A binder for this site on Cmr5, a CRISPR type III-B/RAMP module-associated protein from Aquificaceae, faced a problem of mixed chemistry: covering hydrophobic side chains on a largely helical surface while accommodating the serines, amides and lysines among them. All structures and effects described here were predicted by a model and remain unverified by experiment.

Target sequence: MRMKEQIRAGKAYSFVEEVKNTKDSIEGKYKSLAKRLPQMITQNGLLSTLSFLKSKGKGEHELLLKHICEYLAEELSLEKKDCKYLIKELLNMNLERYMFISQEAIYFAIWLKRIAEGELEDDTP

Starting minibinder, 85 residues: QKLFEDFKDPDSAAKVAVEYFKNGDEDKAIEVAVSYLNNKGLGSVLDIEAVIKKLFKELLKANDDDNDIEDEDFYFIFSFAQAVQ

A model of the two together, with the target as the first chain:
């Protein structure tokens, strides 16, 4: 039996490995964004955070959005993993389900922050 | 006149806000949605997200045949979220 925390950590590690294989110019920016992600979801809410990431459209924002949407789509067993499909599913949830998935997003974001802090390099001065 | 209405629920406020937004008046769209929260004394994360949910639903209704979320819709939702913080 695997604990949910091990699953969250494993997915976060996989996403961070993807970032390491991306161009160097976005690694440090992704790290900075991932460090803020748990607080963004807690303080502003999941839908607001997803909208922010999508509205920025930059490489690190787009990549982080892809990762959180993929994680949440897998948690929901969705057929598609893109952000727009996920948002449509979120819009149809009742409050209890939405609060549950928002908390799942926060737990994942905490692991993503931890892994990014340990594995990714800061922007060069 | 719609800015002075005391909307009874977030569906009504969201519908008017999206009408303004789709007519090119993003500032009034945001003001309507923010005024709803203020007039009801609502400010929690859940209250704000309930309005965001209704805004998205009205945007999907207002968008054309494929009922898709457009990129500028995300910017509008982000702008509203910033205005209420």
């Amino acid at each position: 039996m695997r604990m949910k925390e091990q699953i969250r950590a494993g997915k976060a590690y996989s996403f961070v490995e993807e970032v390491k294989n991306t161009k160097d110019s976005i690694e440090g920016k992704y790290k900075s964004l991932a460090k803020r992600l748990p607080q963004m979801i807690t303080q502003n809410g999941l839908l607001s955070t997803l909208s922010f990431l999508k509205s920025k459209g930059k490489g690190e924002h787009e990549l982080l959005l892809k990762h959180i949407c993929e994680y949440l789509a897998e948690e929901l067993s969705l057929e598609k993993k893109d952000c727009k499909y996920l948002i449509k599913e979120l819009l149809n949830m009742n409050l209890e389900r939405y609060m549950f998935i928002s908390q799942e997003a926060i737990y994942f974001a905490i692991w993503l922050k931890r892994i990014a802090e340990g594995e990714l390099e800061d922007d060069t001065p | 006149q719609k800015l002075f209405e005391d909307f009874k629920d977030p569906d009504s406020a969201a519908k008017v806000a999206v009408e303004y937004f789709k007519n090119g008046d993003e500032d009034k769209a945001i003001e309507v949605a923010v005024s709803y929260l203020n007039n009801k004394g609502l400010g929690s994360v859940l209250d704000i997200e309930a309005v965001i949910k209704k805004l998205f639903k009205e945007l999907l209704k207002a968008n054309d045949d494929d009922n898709d979320i457009e990129d500028e819709d995300f910017y509008f939702i982000f702008s509203f979220a910033q205005a209420v913080q």

The starting binder engaged through its third and fourth helices and the loop between them. On helix 3, Glu49 hydrogen-bonded to the target's backbone, while Ile52 and Phe56 met target Leu47, Ile87 and Leu91. The loop reached target Lys84 and Lys88, and helix 4 laid Phe74, Ile77 and Phe78 around target Ser51 and Phe52. Every mutation was made in the binder, on the best design so far.

The first mutant, p.Ala50Val, left predicted affinity essentially unchanged and was not kept. Neither residue at this helix 3 position made a lasting target contact, although binder Leu46 gained packing against target Leu95.

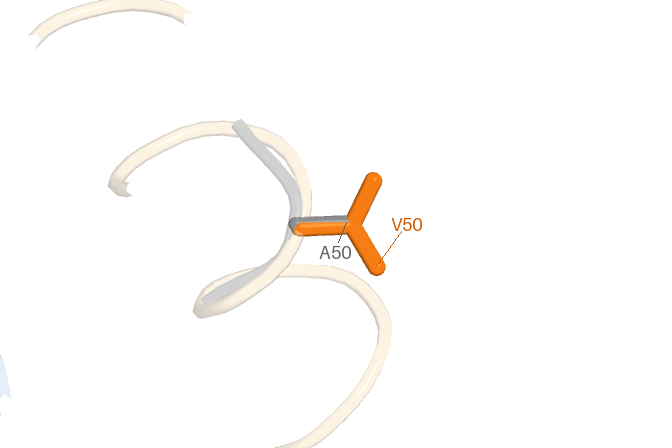
The p.Ala50Val site, with the old side chain gray and the new one orange; target residues, blue in close-ups, were too distant to draw here. Here and below, any dashes link polar atoms that lie close in one sampled model; the text counts only contacts that most of the models share.

With p.Glu49Ile and p.Ile69Leu, predicted affinity fell sharply. Glu49 had hydrogen-bonded to target Tyr98 and the backbone of Leu46 and Leu47; isoleucine retained only packing against Tyr98. In the loop, Leu69 lost Ile69's backbone hydrogen bond to target Lys84 and its packing against Ile87 and Lys88. Either loss could have mattered, and the pair was discarded.

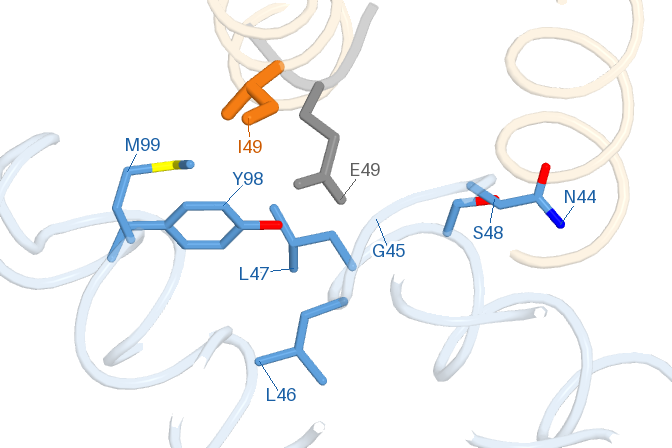
Mutation p.Glu49Ile beside target Asn44 through Ser48, Tyr98 and Met99.

The combination of p.Val45Ile and p.Asp68Tyr was predicted to bind far worse. Val45, on helix 3, had rested against target Gln43, and loop residue Asp68 had formed a salt bridge with target Lys88. Removing that charge was a plausible cost, but the mutant could not be placed reliably, leaving no new contacts to examine.

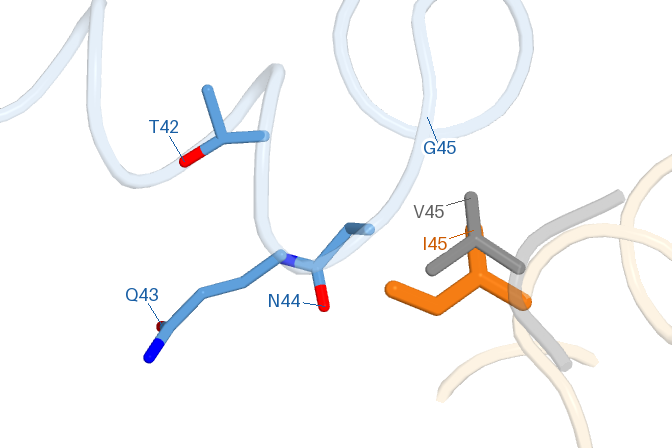
Mutation p.Val45Ile with target Thr42, Gln43, Asn44 and Gly45.

On its own, p.Ile77Leu was expected to reduce affinity greatly. Ile77 had packed from helix 4 against target Ser51, and the leucine mutant had no dependable binding geometry. Since the two residues are isomers, side-chain shape may have mattered, though that contact hardly explained so large an effect.

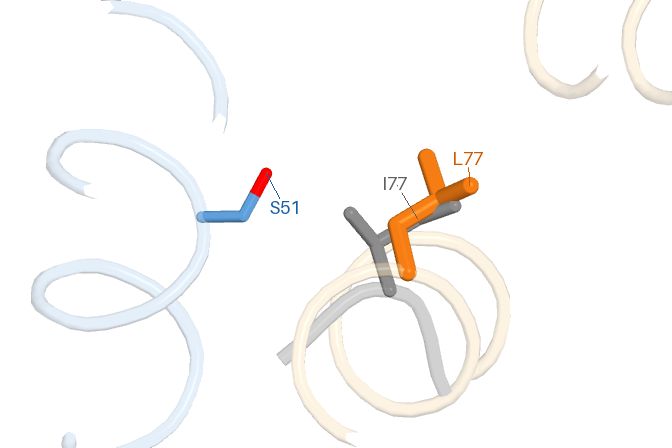
Mutation p.Ile77Leu next to target Ser51.

Predicted affinity increased with p.Lys53Met and p.Phe78Val, and both were carried forward. On helix 3, Lys53 had touched target Leu91 and hydrogen-bonded to the backbone of Met93; methionine instead packed against Leu47, Leu91 and Tyr98, a hydrophobic patch that probably suited a flexible, uncharged chain. On helix 4, Val78 kept the contact with target Phe52 and added Ser51. Binder Lys57 also gained a hydrogen bond to the backbone of target Leu91. The two mutations' contributions could not be separated.

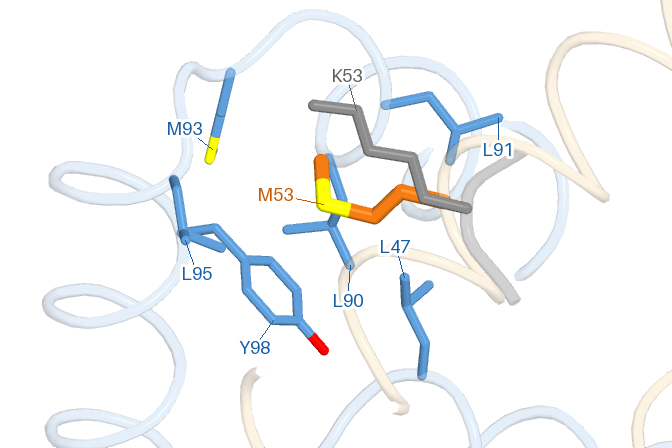
Mutation p.Lys53Met among target Leu47, Leu90, Leu91, Met93, Leu95 and Tyr98.

Introducing p.Ile52Arg with p.Phe74Tyr caused a large decrease in predicted affinity. Ile52 had contacted target Leu47, while Phe74 had sat among target Ser51, Lys54, Lys84 and Ile87. No convincing complex emerged for the mutant. A new charge or hydroxyl may have been costly to bury in these packed positions.

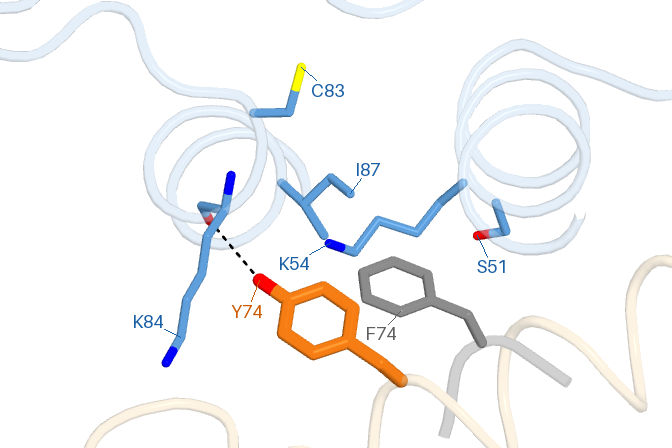
Mutation p.Phe74Tyr with target Ser51, Lys54, Cys83, Lys84 and Ile87.

The loop mutation p.Asn67Gly was expected to enhance affinity and joined the best design so far. Asn67 had made a backbone hydrogen bond to target Lys88, whereas glycine had no persistent partner, so the contacts did not explain the gain. Glycine's backbone freedom may have eased the turn between the helices.

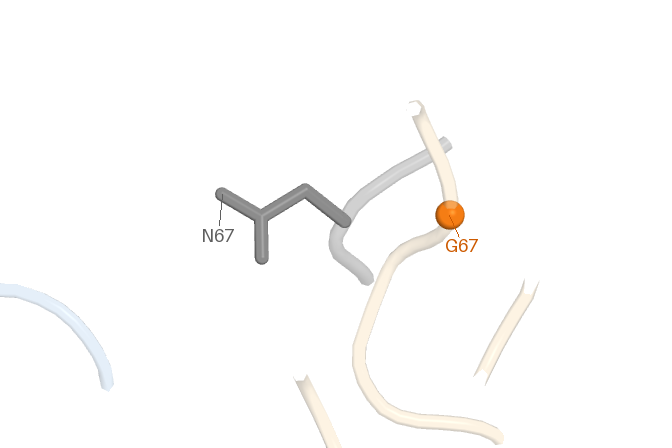
The p.Asn67Gly site, with no target residue near enough to draw.

For p.Val45Thr with p.Glu49Thr, predicted affinity fell steeply. Val45 had only grazed target Thr42 through Gly45, and Thr45 held no stable contact. Glu49 had hydrogen-bonded to the backbone of target Leu46, Leu47 and Ser48 and to the Ser48 and Tyr98 side chains; Thr49 merely packed against Tyr98. Threonine was probably too short to rebuild that network, although a cost at position 45 could not be excluded.

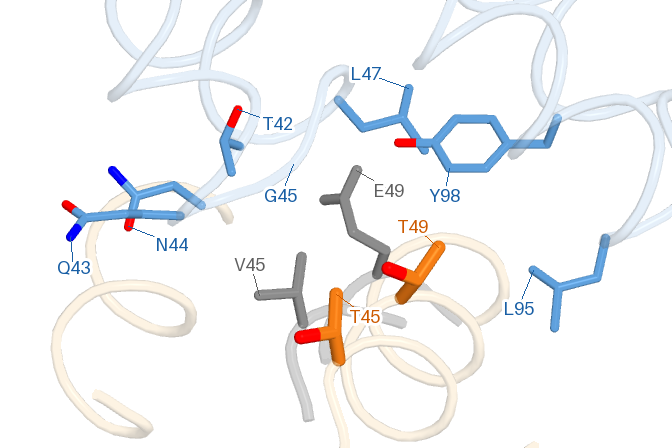
Mutations p.Glu49Thr and p.Val45Thr with target Thr42 through Gly45, Leu47, Leu95 and Tyr98.

A mutant carrying p.Glu49Phe and p.Phe74Thr was predicted to bind much worse. Its placement on the target was uncertain. Phenylalanine could not supply Glu49's side-chain hydrogen bonds, and threonine offered much less surface than the Phe74 ring had presented to target Ser51, Lys54, Cys83, Lys84 and Ile87. Both helices may therefore have lost support.

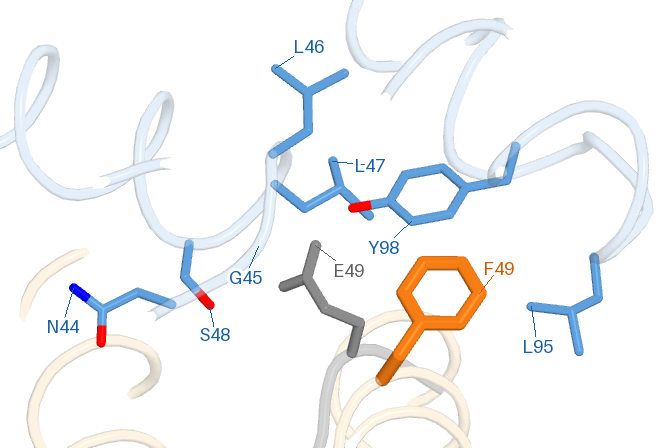
Mutation p.Glu49Phe beside target Asn44 through Ser48, Leu95 and Tyr98.

When p.Ala50Val was paired with p.Val84Ala, predicted affinity rose, and both were retained. Val50 now packed against target Leu95, which alanine had not steadily reached, plausibly extending the hydrophobic face of helix 3. Binder position 84, on helix 4, had no regular target contact before or after. Because p.Ala50Val alone had been neutral in the starting design, the gain could have reflected the changed background, p.Val84Ala, or their combination.

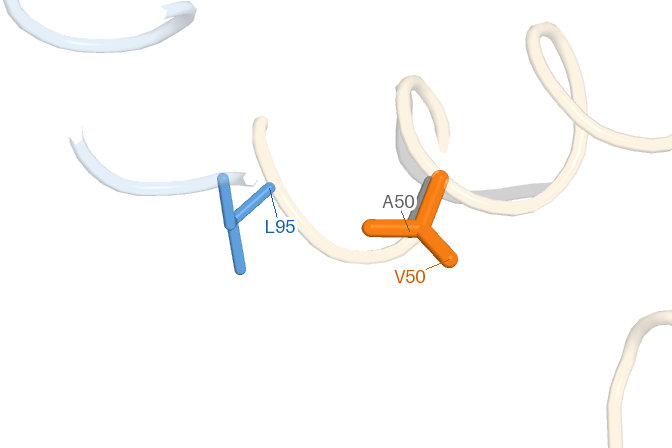
Mutation p.Ala50Val next to target Leu95.

Together, p.Met53Leu and p.Phe74Val were expected to reduce affinity substantially. Leu53 kept methionine's contacts with target Leu47 and Leu91 but lost Tyr98. Val74 touched target Ser51, Lys54 and Ser55 without reaching Lys84 or Ile87, and binder Phe56 also lost its contact with Ile87. The shorter, branched side chains seemed to leave the hydrophobic surface less well covered.

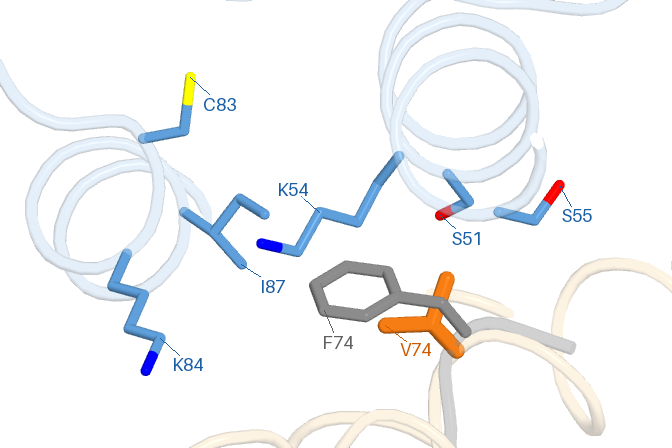
Mutation p.Phe74Val among target Ser51, Lys54, Ser55, Cys83, Lys84 and Ile87.

Predicted affinity decreased markedly with p.Ile52Leu and p.Phe74Ala. Leu52 preserved isoleucine's packing against target Leu47 and Ser48, but Ala74 touched only target Lys54 and Ser55, giving up Ser51, Lys84 and Ile87. Binder Glu49 also lost its hydrogen bond to the target's Ser48 backbone. Removal of the ring was a plausible cause, though neither mutation was tested alone.

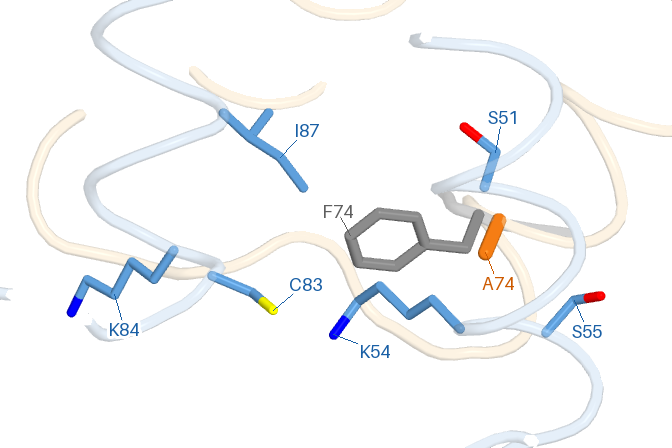
Mutation p.Phe74Ala with target Ser51, Lys54, Ser55, Cys83, Lys84 and Ile87.

The p.Val45Tyr and p.Met53Trp mutant was predicted to bind far worse. Val45 had packed against target Gln43 and Asn44, whereas tyrosine only brushed Gln43. Trp53 kept methionine's partners and added target Met93, Asn94 and Leu95. Broader contact there thus did not ensure a better prediction; either bulky ring may have fitted poorly.

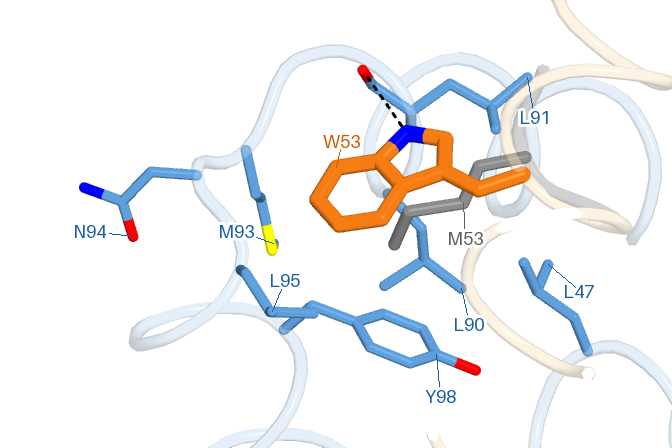
Mutation p.Met53Trp among target Leu47, Leu91, Met93, Asn94, Leu95 and Tyr98.

After p.Tyr75Phe, predicted affinity stayed about level, and tyrosine was retained. Both rings packed from helix 4 against target Ser55, suggesting that the hydroxyl contributed little.

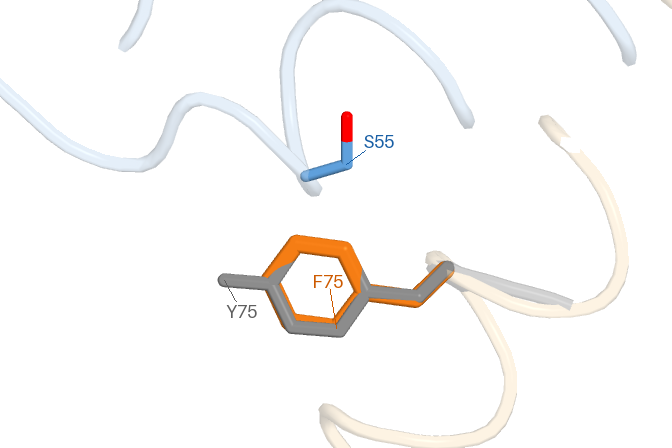
Mutation p.Tyr75Phe beside target Ser55.

The mutation p.Tyr75His made no appreciable difference to predicted affinity and was not adopted. Histidine lay against target Ser55 as tyrosine had, so this contact appeared to tolerate rings of differing size and polarity.

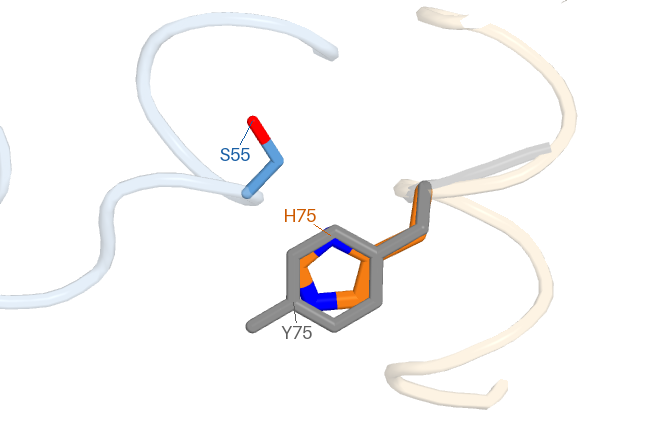
Mutation p.Tyr75His beside target Ser55.

With p.Glu49Ile and p.Met53Tyr, predicted affinity fell far below that of the best design so far. The model found no trustworthy arrangement for the complex. Isoleucine removed the carboxylate that had bonded to the target's backbone, and tyrosine may have crowded the space methionine had filled among target Leu47, Leu91 and Tyr98.

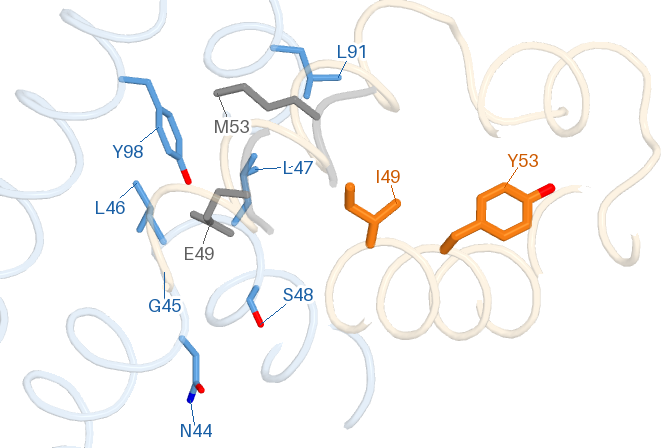
The p.Glu49Ile and p.Met53Tyr mutant laid onto the earlier design's pose, with target Asn44 through Ser48, Leu91 and Tyr98.

The best design overall carried p.Ala50Val, p.Lys53Met, p.Asn67Gly, p.Phe78Val and p.Val84Ala, and was predicted to bind far better than the starting binder, with a confidently modelled interface.

Final sequence: QKLFEDFKDPDSAAKVAVEYFKNGDEDKAIEVAVSYLNNKGLGSVLDIEVVIMKLFKELLKANDDDGDIEDEDFYFIVSFAQAAQ

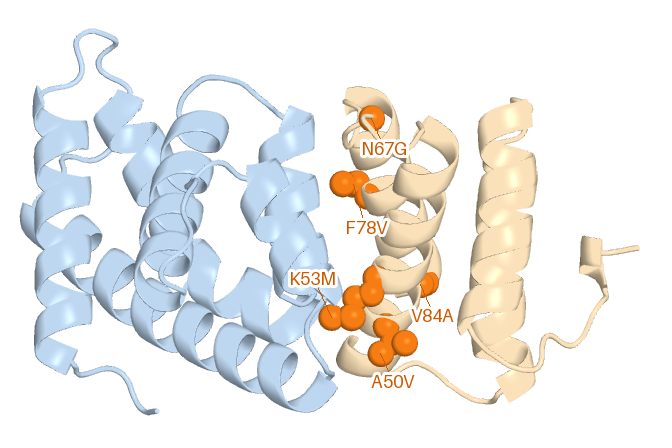
The whole final complex, with the target pale blue, the binder pale orange and the side chains that differ from the start as orange spheres.

The predictions favored a polar anchor surrounded by closely fitted hydrophobic packing. On helix 3, that meant glutamate at binder position 49, hydrogen-bonding to target Tyr98 and the backbone of Leu46 through Ser48. Around it, Val50, Ile52, a flexible Met53 and Phe56 covered target Leu47, Ile87, Leu91, Leu95 and Tyr98, with a compact Val45 beside Gln43. On helix 4, they favored phenylalanine at 74, spanning target Ser51 to Ile87, with isoleucine at 77 and valine at 78 close by; position 75 accepted each ring tried. The preferred loop had glycine at 67, with Asp68 and Ile69 engaging target Lys88 and Lys84.

The predictions argued against leucine at 77 and against replacing Glu49 or Phe74. They also disfavored mutants with leucine or large aromatics at 53, arginine at 52, or substitutions at 45, 68 or 69. Apart from position 77, these cautions rested on paired mutations, so the cost of each individual change remained uncertain.